# Mutating a minibinder against an AbiEi antitoxin

The target was the AbiEi antitoxin, a transcriptional regulator of a type IV toxin–antitoxin system.

Target sequence: MMPTPHPQPGRRLAAVLEELASPEHYLFTSADLRGALPEISAGAFKTLLSRAEKRGLLRRICRGLYLYPRVDYPRDLLLFHAAARLRADAFNYISLETALSDAGVISQIPLNWITLMSSGRRNIVRCGHFGTIEFVHTSRQPATLANELTYDPRCRLWRASVALALRDMRATRRNLDLIDEELTRESA

Starting binder sequence: MRPPLTLDELFQEFMEFFQSPKGGKRSFRRFFRRIRSSSSYFRRSARRFLSRFFDEWLRQRRRRRR

Co-folded model of the target and the binder:
């Protein structure tokens, strides 16, 4: 008599996702999924994720990050949540054009493009239809910024004040003409 | 279920604890449990972050006294 077989890896993955997923946890890193399925070899794990993508169980947002699309997730916050998951071990805050646009200081930015300052390396993460995440490096320390950051619990990220966002624009040599155009238009 | 703790969430919880008028033991206990359930890699990152934060905060206090 054969021993009771282990559940098929695809069924195991689906069961893990059903247990873990929620409106708060709908983006999973490869590490999250690897840790939840420790019995599966590295090669089998890559094949498992590829097949999960093909059958629509998971949707790849970018390298190492997956959406579980069966959760009713906040579509307008996905890029912010993805940024937080991609750089869980870094200090990050929403700044630059995104912070200025959200505050109404400028109005013309690319659709579905967010900008963050990060203690990590600069990088542009392209997330297909979902948009783009731009990380810009900062050596600024959290203790020096405490009075200029407000935590945004919806995005689960810190957000720069307008003053800090403007300083970040200058320090990183961003296009300040967007700001001058808005001020000129309002004054006219 | 909540996703794993991030350094930015740790910072937020720390700032709430640090700015509490009483510095309550109860919120520190819950905060500490979340750290202990995290990976060893994250716990090392968190320790480095907190150490740098305290060092810089103390430096700022010393400058203001001058």

All structures, and all gains, losses and neutral results, were estimated by computation rather than measured.

## Round 1: F49M

Phe49, in the binder's third helix, rested against target Pro142. Replacing it with methionine was predicted to be harmful, so the starting design remained the parent, the best design so far and the basis for the next round. Met49 still reached Pro142, but binder Phe53 lost its packing there, and binder Glu56 and Gln60 lost theirs on target Thr144. The rigid ring may have positioned this helix in a way that a flexible chain could not.

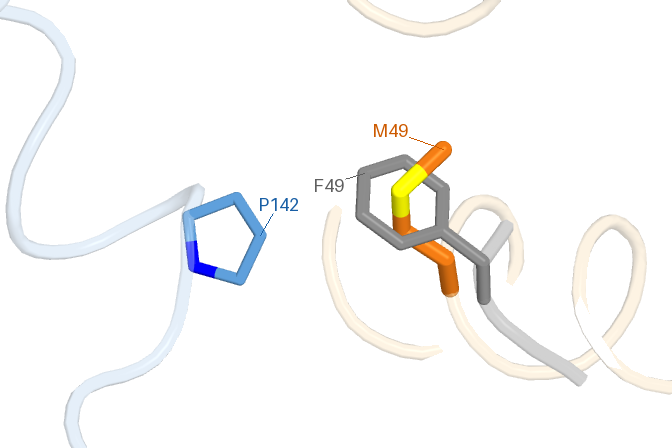
F49M beside target Pro142, with the old side chain in gray, the new one in orange and the target in blue. Only one of the repeated predictions is pictured each time, with dashes for its possible hydrogen bonds; the text follows the consensus of the predictions, so the two can differ.

## Round 2: L7Q, E9M, F53E, Q60R

Binder Leu7 shared a backbone hydrogen bond with target Ala88 and lay against Asp89 and Ala90, while Glu9 grazed target Tyr151 and Arg156. Phe53 covered target Pro142 and Ala143, and Gln60 hydrogen-bonded to the Ala143 backbone and touched target Thr144. The variant was far inferior by the score and was dropped. It could not be placed reliably on the target. Making two hydrophobic contact residues polar was a plausible cause, although neither change was tested alone.

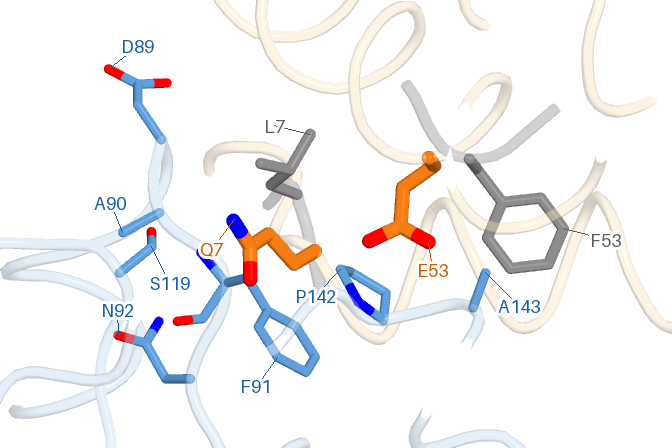
L7Q and F53E, overlaid on the parent's pose, near target Asp89, Ala90, Pro142 and Ala143.

## Round 3: Q12F

Gln12, in the binder's first helix, lay against the target's strand residues Tyr151 and Trp158. With phenylalanine there, the modelled interface improved, and the variant became the parent. Phe12 kept both partners, although binder Met15 lost its contact with Trp158. A nonpolar ring probably suited these two aromatic side chains better than an amide, which is costly to withdraw from water.

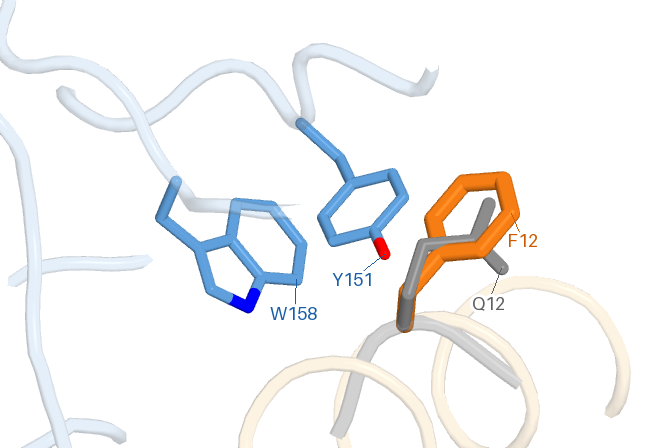
Q12F with target Tyr151 and Trp158.

## Round 4: M1L, E9D, E56N, Q60E

In the new parent, the backbone of Met1 hydrogen-bonded to target Ser22, and Glu9 brushed target Tyr151. Binder Glu56 sat against target Ala143 and Thr144, which Gln60 now only skimmed. Together the four mutations were predicted to be very harmful, and the parent was kept. No dependable binding arrangement emerged, and the modest original contacts did not explain so large a loss.

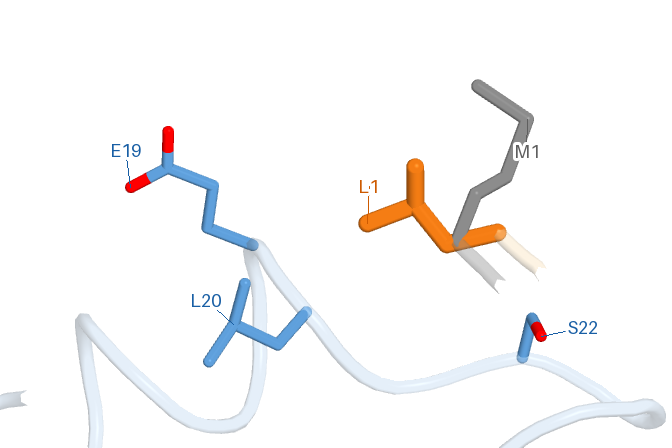
M1L near target Glu19, Leu20 and Ser22.

## Round 5: F49H

Binder Phe49, still resting on target Pro142, was changed to histidine. The modelled interface deteriorated sharply, and the mutation was discarded. His49 had left Pro142 and made only marginal contact with target Asp89. Target Arg156 gained a hydrogen bond to the backbone of binder Pro4 and a salt bridge to binder Glu9, but also lay near the like charge of binder Arg34. Taken with round 1, this suggested that position 49 needed both a ring and hydrophobicity, and that new polar contacts elsewhere were no substitute.

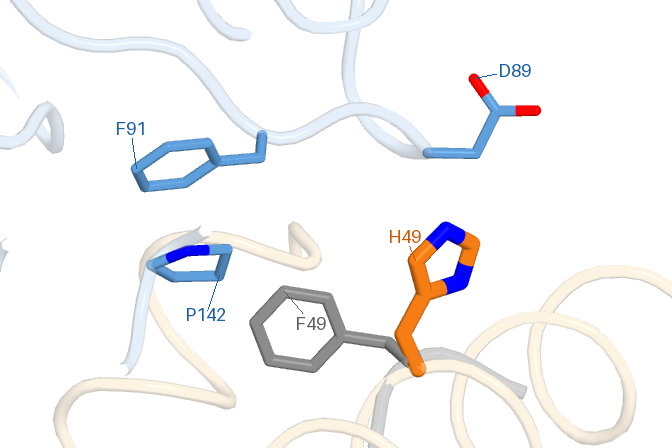
F49H with target Asp89, Phe91 and Pro142.

## Round 6: P4Y, D8S, F11N, E56R

Binder Asp8 nestled against target Phe91, Asn92 and Trp158, hydrogen-bonding to the side chain and backbone of Asn92 and, through its own backbone, to Trp158. Phe11 lay among target Phe91, Pro142 and Trp158. Pro4 touched target Arg85, and Glu56 met target Ala143 and Thr144. By the score, the variant was greatly inferior to the parent, which stayed in place. Its position on the target was uncertain. Shortening Asp8 and removing the Phe11 ring may have dismantled neighbouring polar and hydrophobic anchors.

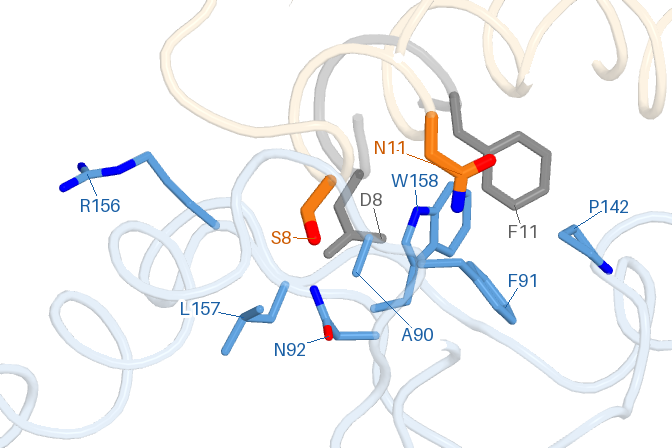
D8S and F11N, overlaid on the parent's pose, among target Phe91, Asn92, Pro142 and Trp158.

## Round 7: Q60I

Binder Gln60, in light contact with target Ala143 and Thr144, was replaced by isoleucine. The mutation was predicted to be harmless but offered no clear gain, and it was not carried forward. Ile60 packed against both residues. Closer nonpolar contact at this end of the third helix apparently counted for little.

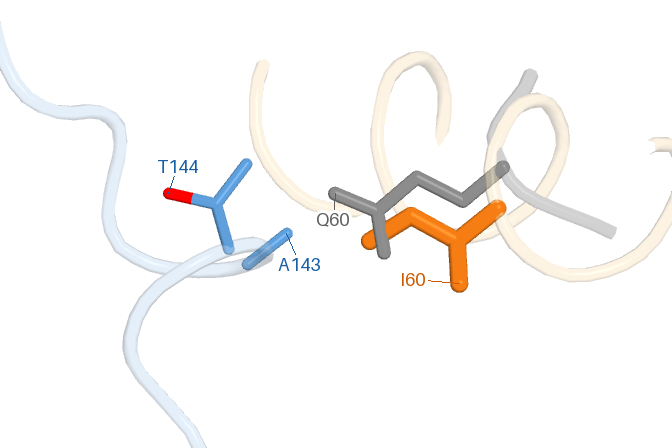
Q60I beside target Ala143 and Thr144.

## Round 8: E9K, F42L, F49Y, Q60L

Of these binder residues, only Phe49 was well seated, on target Pro142. Glu9 grazed target Tyr151, Phe42 target Ala88 and Asp89, and Gln60 target Ala143 and Thr144. The combination was predicted to be strongly harmful and was set aside. The model gave no trustworthy complex. Given the earlier sensitivity of position 49, the added hydroxyl was one suspect, but the charge reversal at position 9 or the other mutations could have contributed.

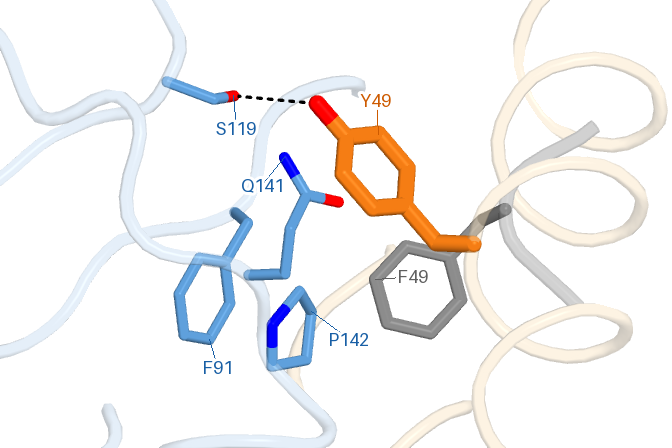
F49Y near target Phe91, Ser119, Gln141 and Pro142.

## Round 9: D8N, E9A, F12W, F49M

Binder Asp8 supplied the hydrogen bonds to target Asn92, and Glu9 lay at the edge of target Tyr151. Phe12 covered target Tyr151 and Trp158, while Phe49 met target Pro142. This variant was also far inferior by the score, leaving the parent unchanged. Its contacts could not be assigned with confidence. F49M had already been unfavorable alone, and replacing the Asp8 carboxylate with an amide may have added to the cost by turning a hydrogen-bond acceptor into a donor.

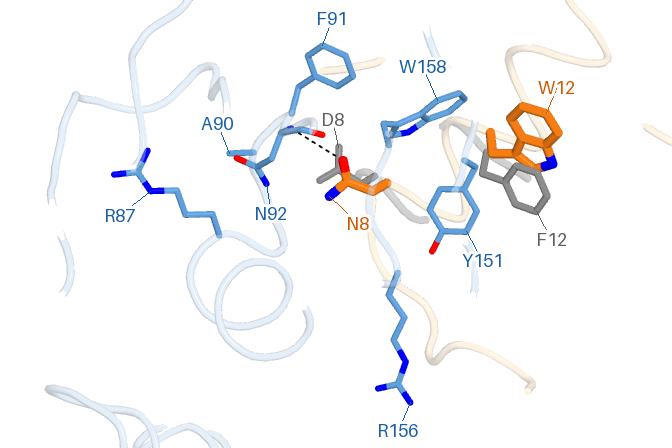
D8N and F12W with target Phe91, Asn92, Tyr151 and Trp158.

## Round 10: E9R, F11W, F49W, F53L

Binder Phe11, Phe49 and Phe53 all converged on target Pro142, whereas Glu9 scarcely reached target Tyr151. Mutating all four caused a severe deterioration of the modelled interface, and the parent was retained. No convincing placement was found. Although the three phenylalanine positions stayed hydrophobic, two larger rings and a smaller leucine may have spoiled the fit around the proline.

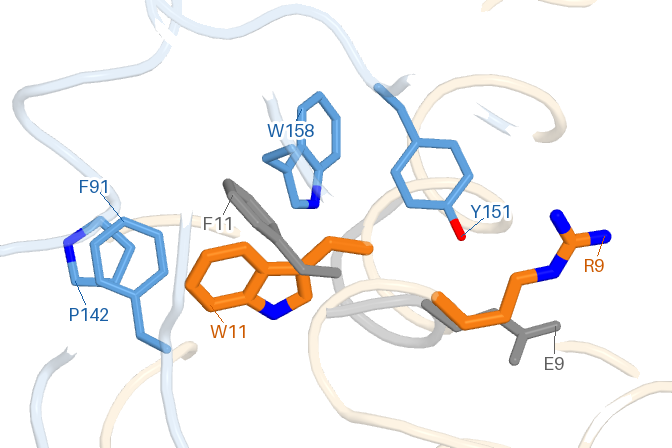
F11W and E9R near target Phe91, Pro142, Tyr151 and Trp158.

## Round 11: D55R

Asp55, in the binder's third helix, had no persistent contact with the target. Reversing its charge left the design about level by the score, so the parent stood. Arg55 found no steady partner either, which probably explained the indifference.

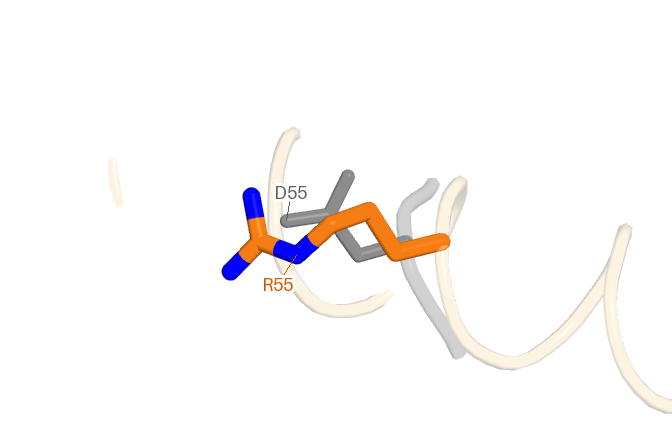
D55R, with no target residue near enough to be drawn.

## Round 12: T6V, L7I, F12W, Y41K

Three of these binder residues lined one target loop: Thr6 at Ala88, Leu7 along Ala88 to Ala90, and Tyr41 at Asp89. Phe12 lay on target Tyr151 and Trp158. The set was predicted to be highly harmful and was not adopted. The binding geometry was left unresolved. Isoleucine branches close to the main chain and might have disturbed the backbone hydrogen bond to Ala88, or tryptophan might have been too bulky at position 12, but the effects could not be separated.

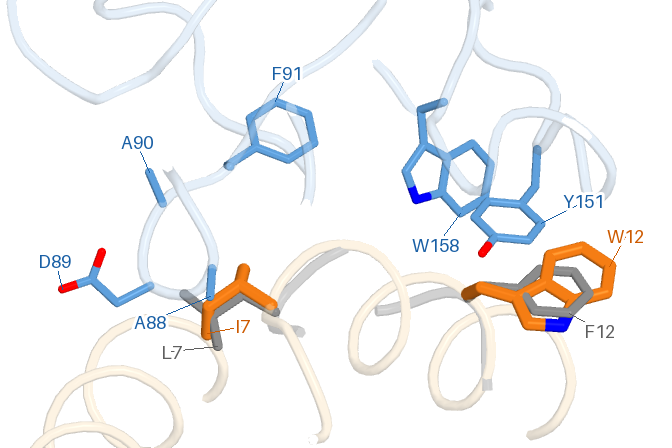
L7I and F12W with target Ala88 to Phe91, Tyr151 and Trp158.

## Round 13: P4Q, D8N, F28A, F49R

Binder Pro4 touched target Arg85, Asp8 bonded to target Asn92, and Phe49 leaned on target Pro142. Phe28, in the binder's second helix, made no lasting target contact. The modelled interface deteriorated greatly, and the parent was kept. With no reliable complex to inspect, the changes at positions 8 and 49 were plausible causes, though losing Phe28 might also have loosened the binder's own fold.

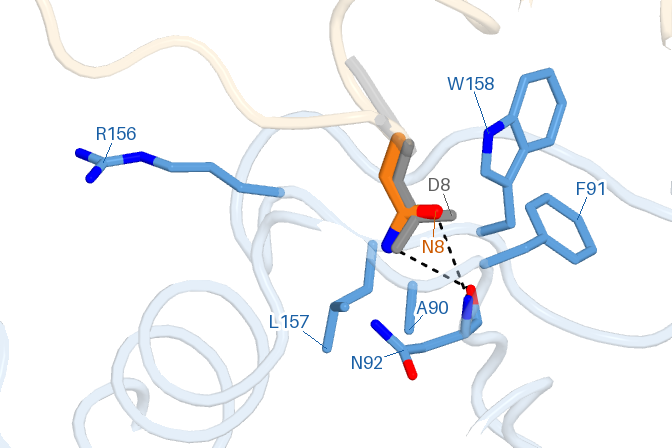
D8N near target Phe91, Asn92, Arg156 and Trp158.

## Round 14: F11N, F12Y, S45L, Q60H

Binder Phe11 and Phe12 together covered target Phe91, Pro142, Tyr151 and Trp158. Ser45 only brushed target Asp89, as Gln60 did target Ala143 and Thr144. Much inferior by the score, the variant was rejected. It had no well-defined position on the target. As in round 6, a small polar asparagine had replaced the central Phe11 ring, a likely cause that neither round isolated.

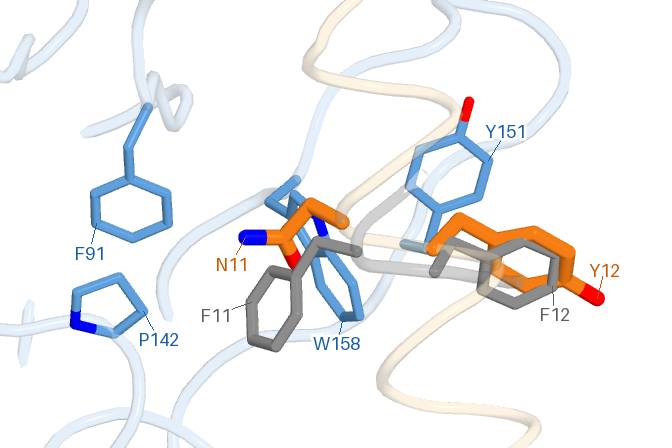
F11N and F12Y, overlaid on the parent's pose, with target Phe91, Pro142, Tyr151 and Trp158.

## Round 15: P3Y, S39P, F42L, A46M

Pro3, in the binder's N-terminal loop, lay against target Glu24, His25 and Arg85. Phe42 grazed target Ala88 and Asp89, while binder Ser39 and Ala46 had no stable target partners. The mutations were jointly predicted to be helpful, and all four were carried forward.

Tyr3 packed against target Glu24 and Arg156. Leu42 remained marginal, and Pro39 and Met46 still made no steady contact. Elsewhere, binder Pro4 gained contact with target His25, Leu7 reached target Phe91, and Met15 returned to target Trp158, while Met1 lost its hydrogen bond to target Ser22. The tyrosine's longer reach may have helped, or the other mutations may have adjusted the binder's internal packing, so no single one could be credited.

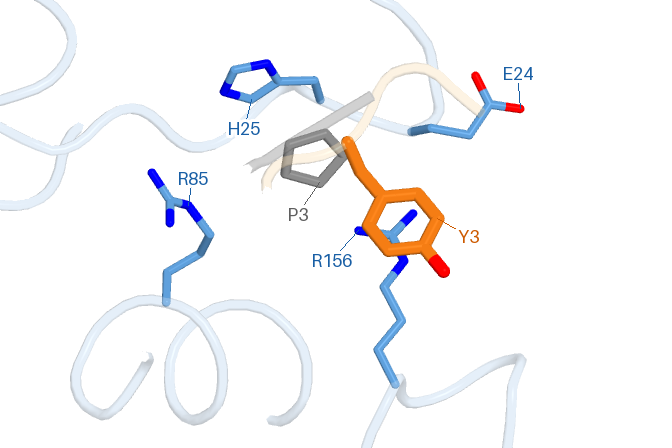
P3Y with target Glu24, His25, Arg85 and Arg156.

## The resulting design and what the predictions favored

The best design came from round 15 and carried P3Y, Q12F, S39P, F42L and A46M. It was far superior to the starting design by the score, and its interface was predicted with confidence.

Final binder sequence: MRYPLTLDELFFEFMEFFQSPKGGKRSFRRFFRRIRSSPSYLRRSMRRFLSRFFDEWLRQRRRRRR

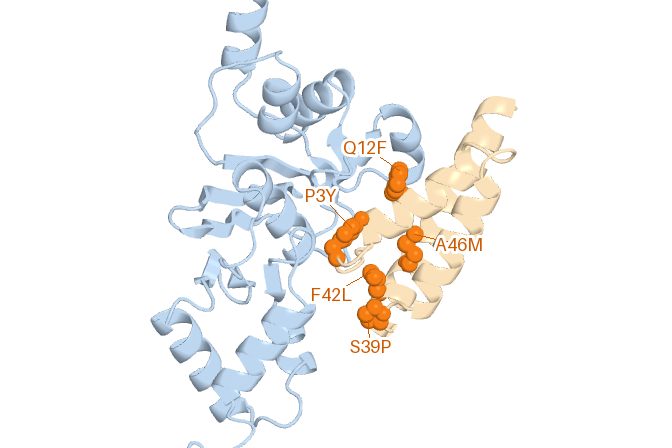
The final complex, with the target in pale blue, the binder in pale orange and the side chains changed from the start as orange spheres.

The predictions favored phenylalanines over the target's patch of Phe91, Pro142, Tyr151 and Trp158. Binder Phe11 and Phe12 covered it from the first helix, and Phe49 and Phe53 from the third. Single mutations supported this choice at position 12, over glutamine, and at position 49, over methionine and histidine. Beside the patch, binder Leu7 fitted the target's Ala88 to Phe91 loop, and Asp8 provided hydrogen-bond acceptors for target Asn92. The case for positions 7, 8, 11 and 53 rested on modelled contacts and combined mutations, as did that for tyrosine at position 3.

Binder positions 55 and 60 tolerated arginine and isoleucine, respectively, without benefit. The predictions argued against combinations that put polar or charged side chains at the hydrophobic contacts, replaced Asp8, or exchanged the interface phenylalanines for bulkier tryptophans.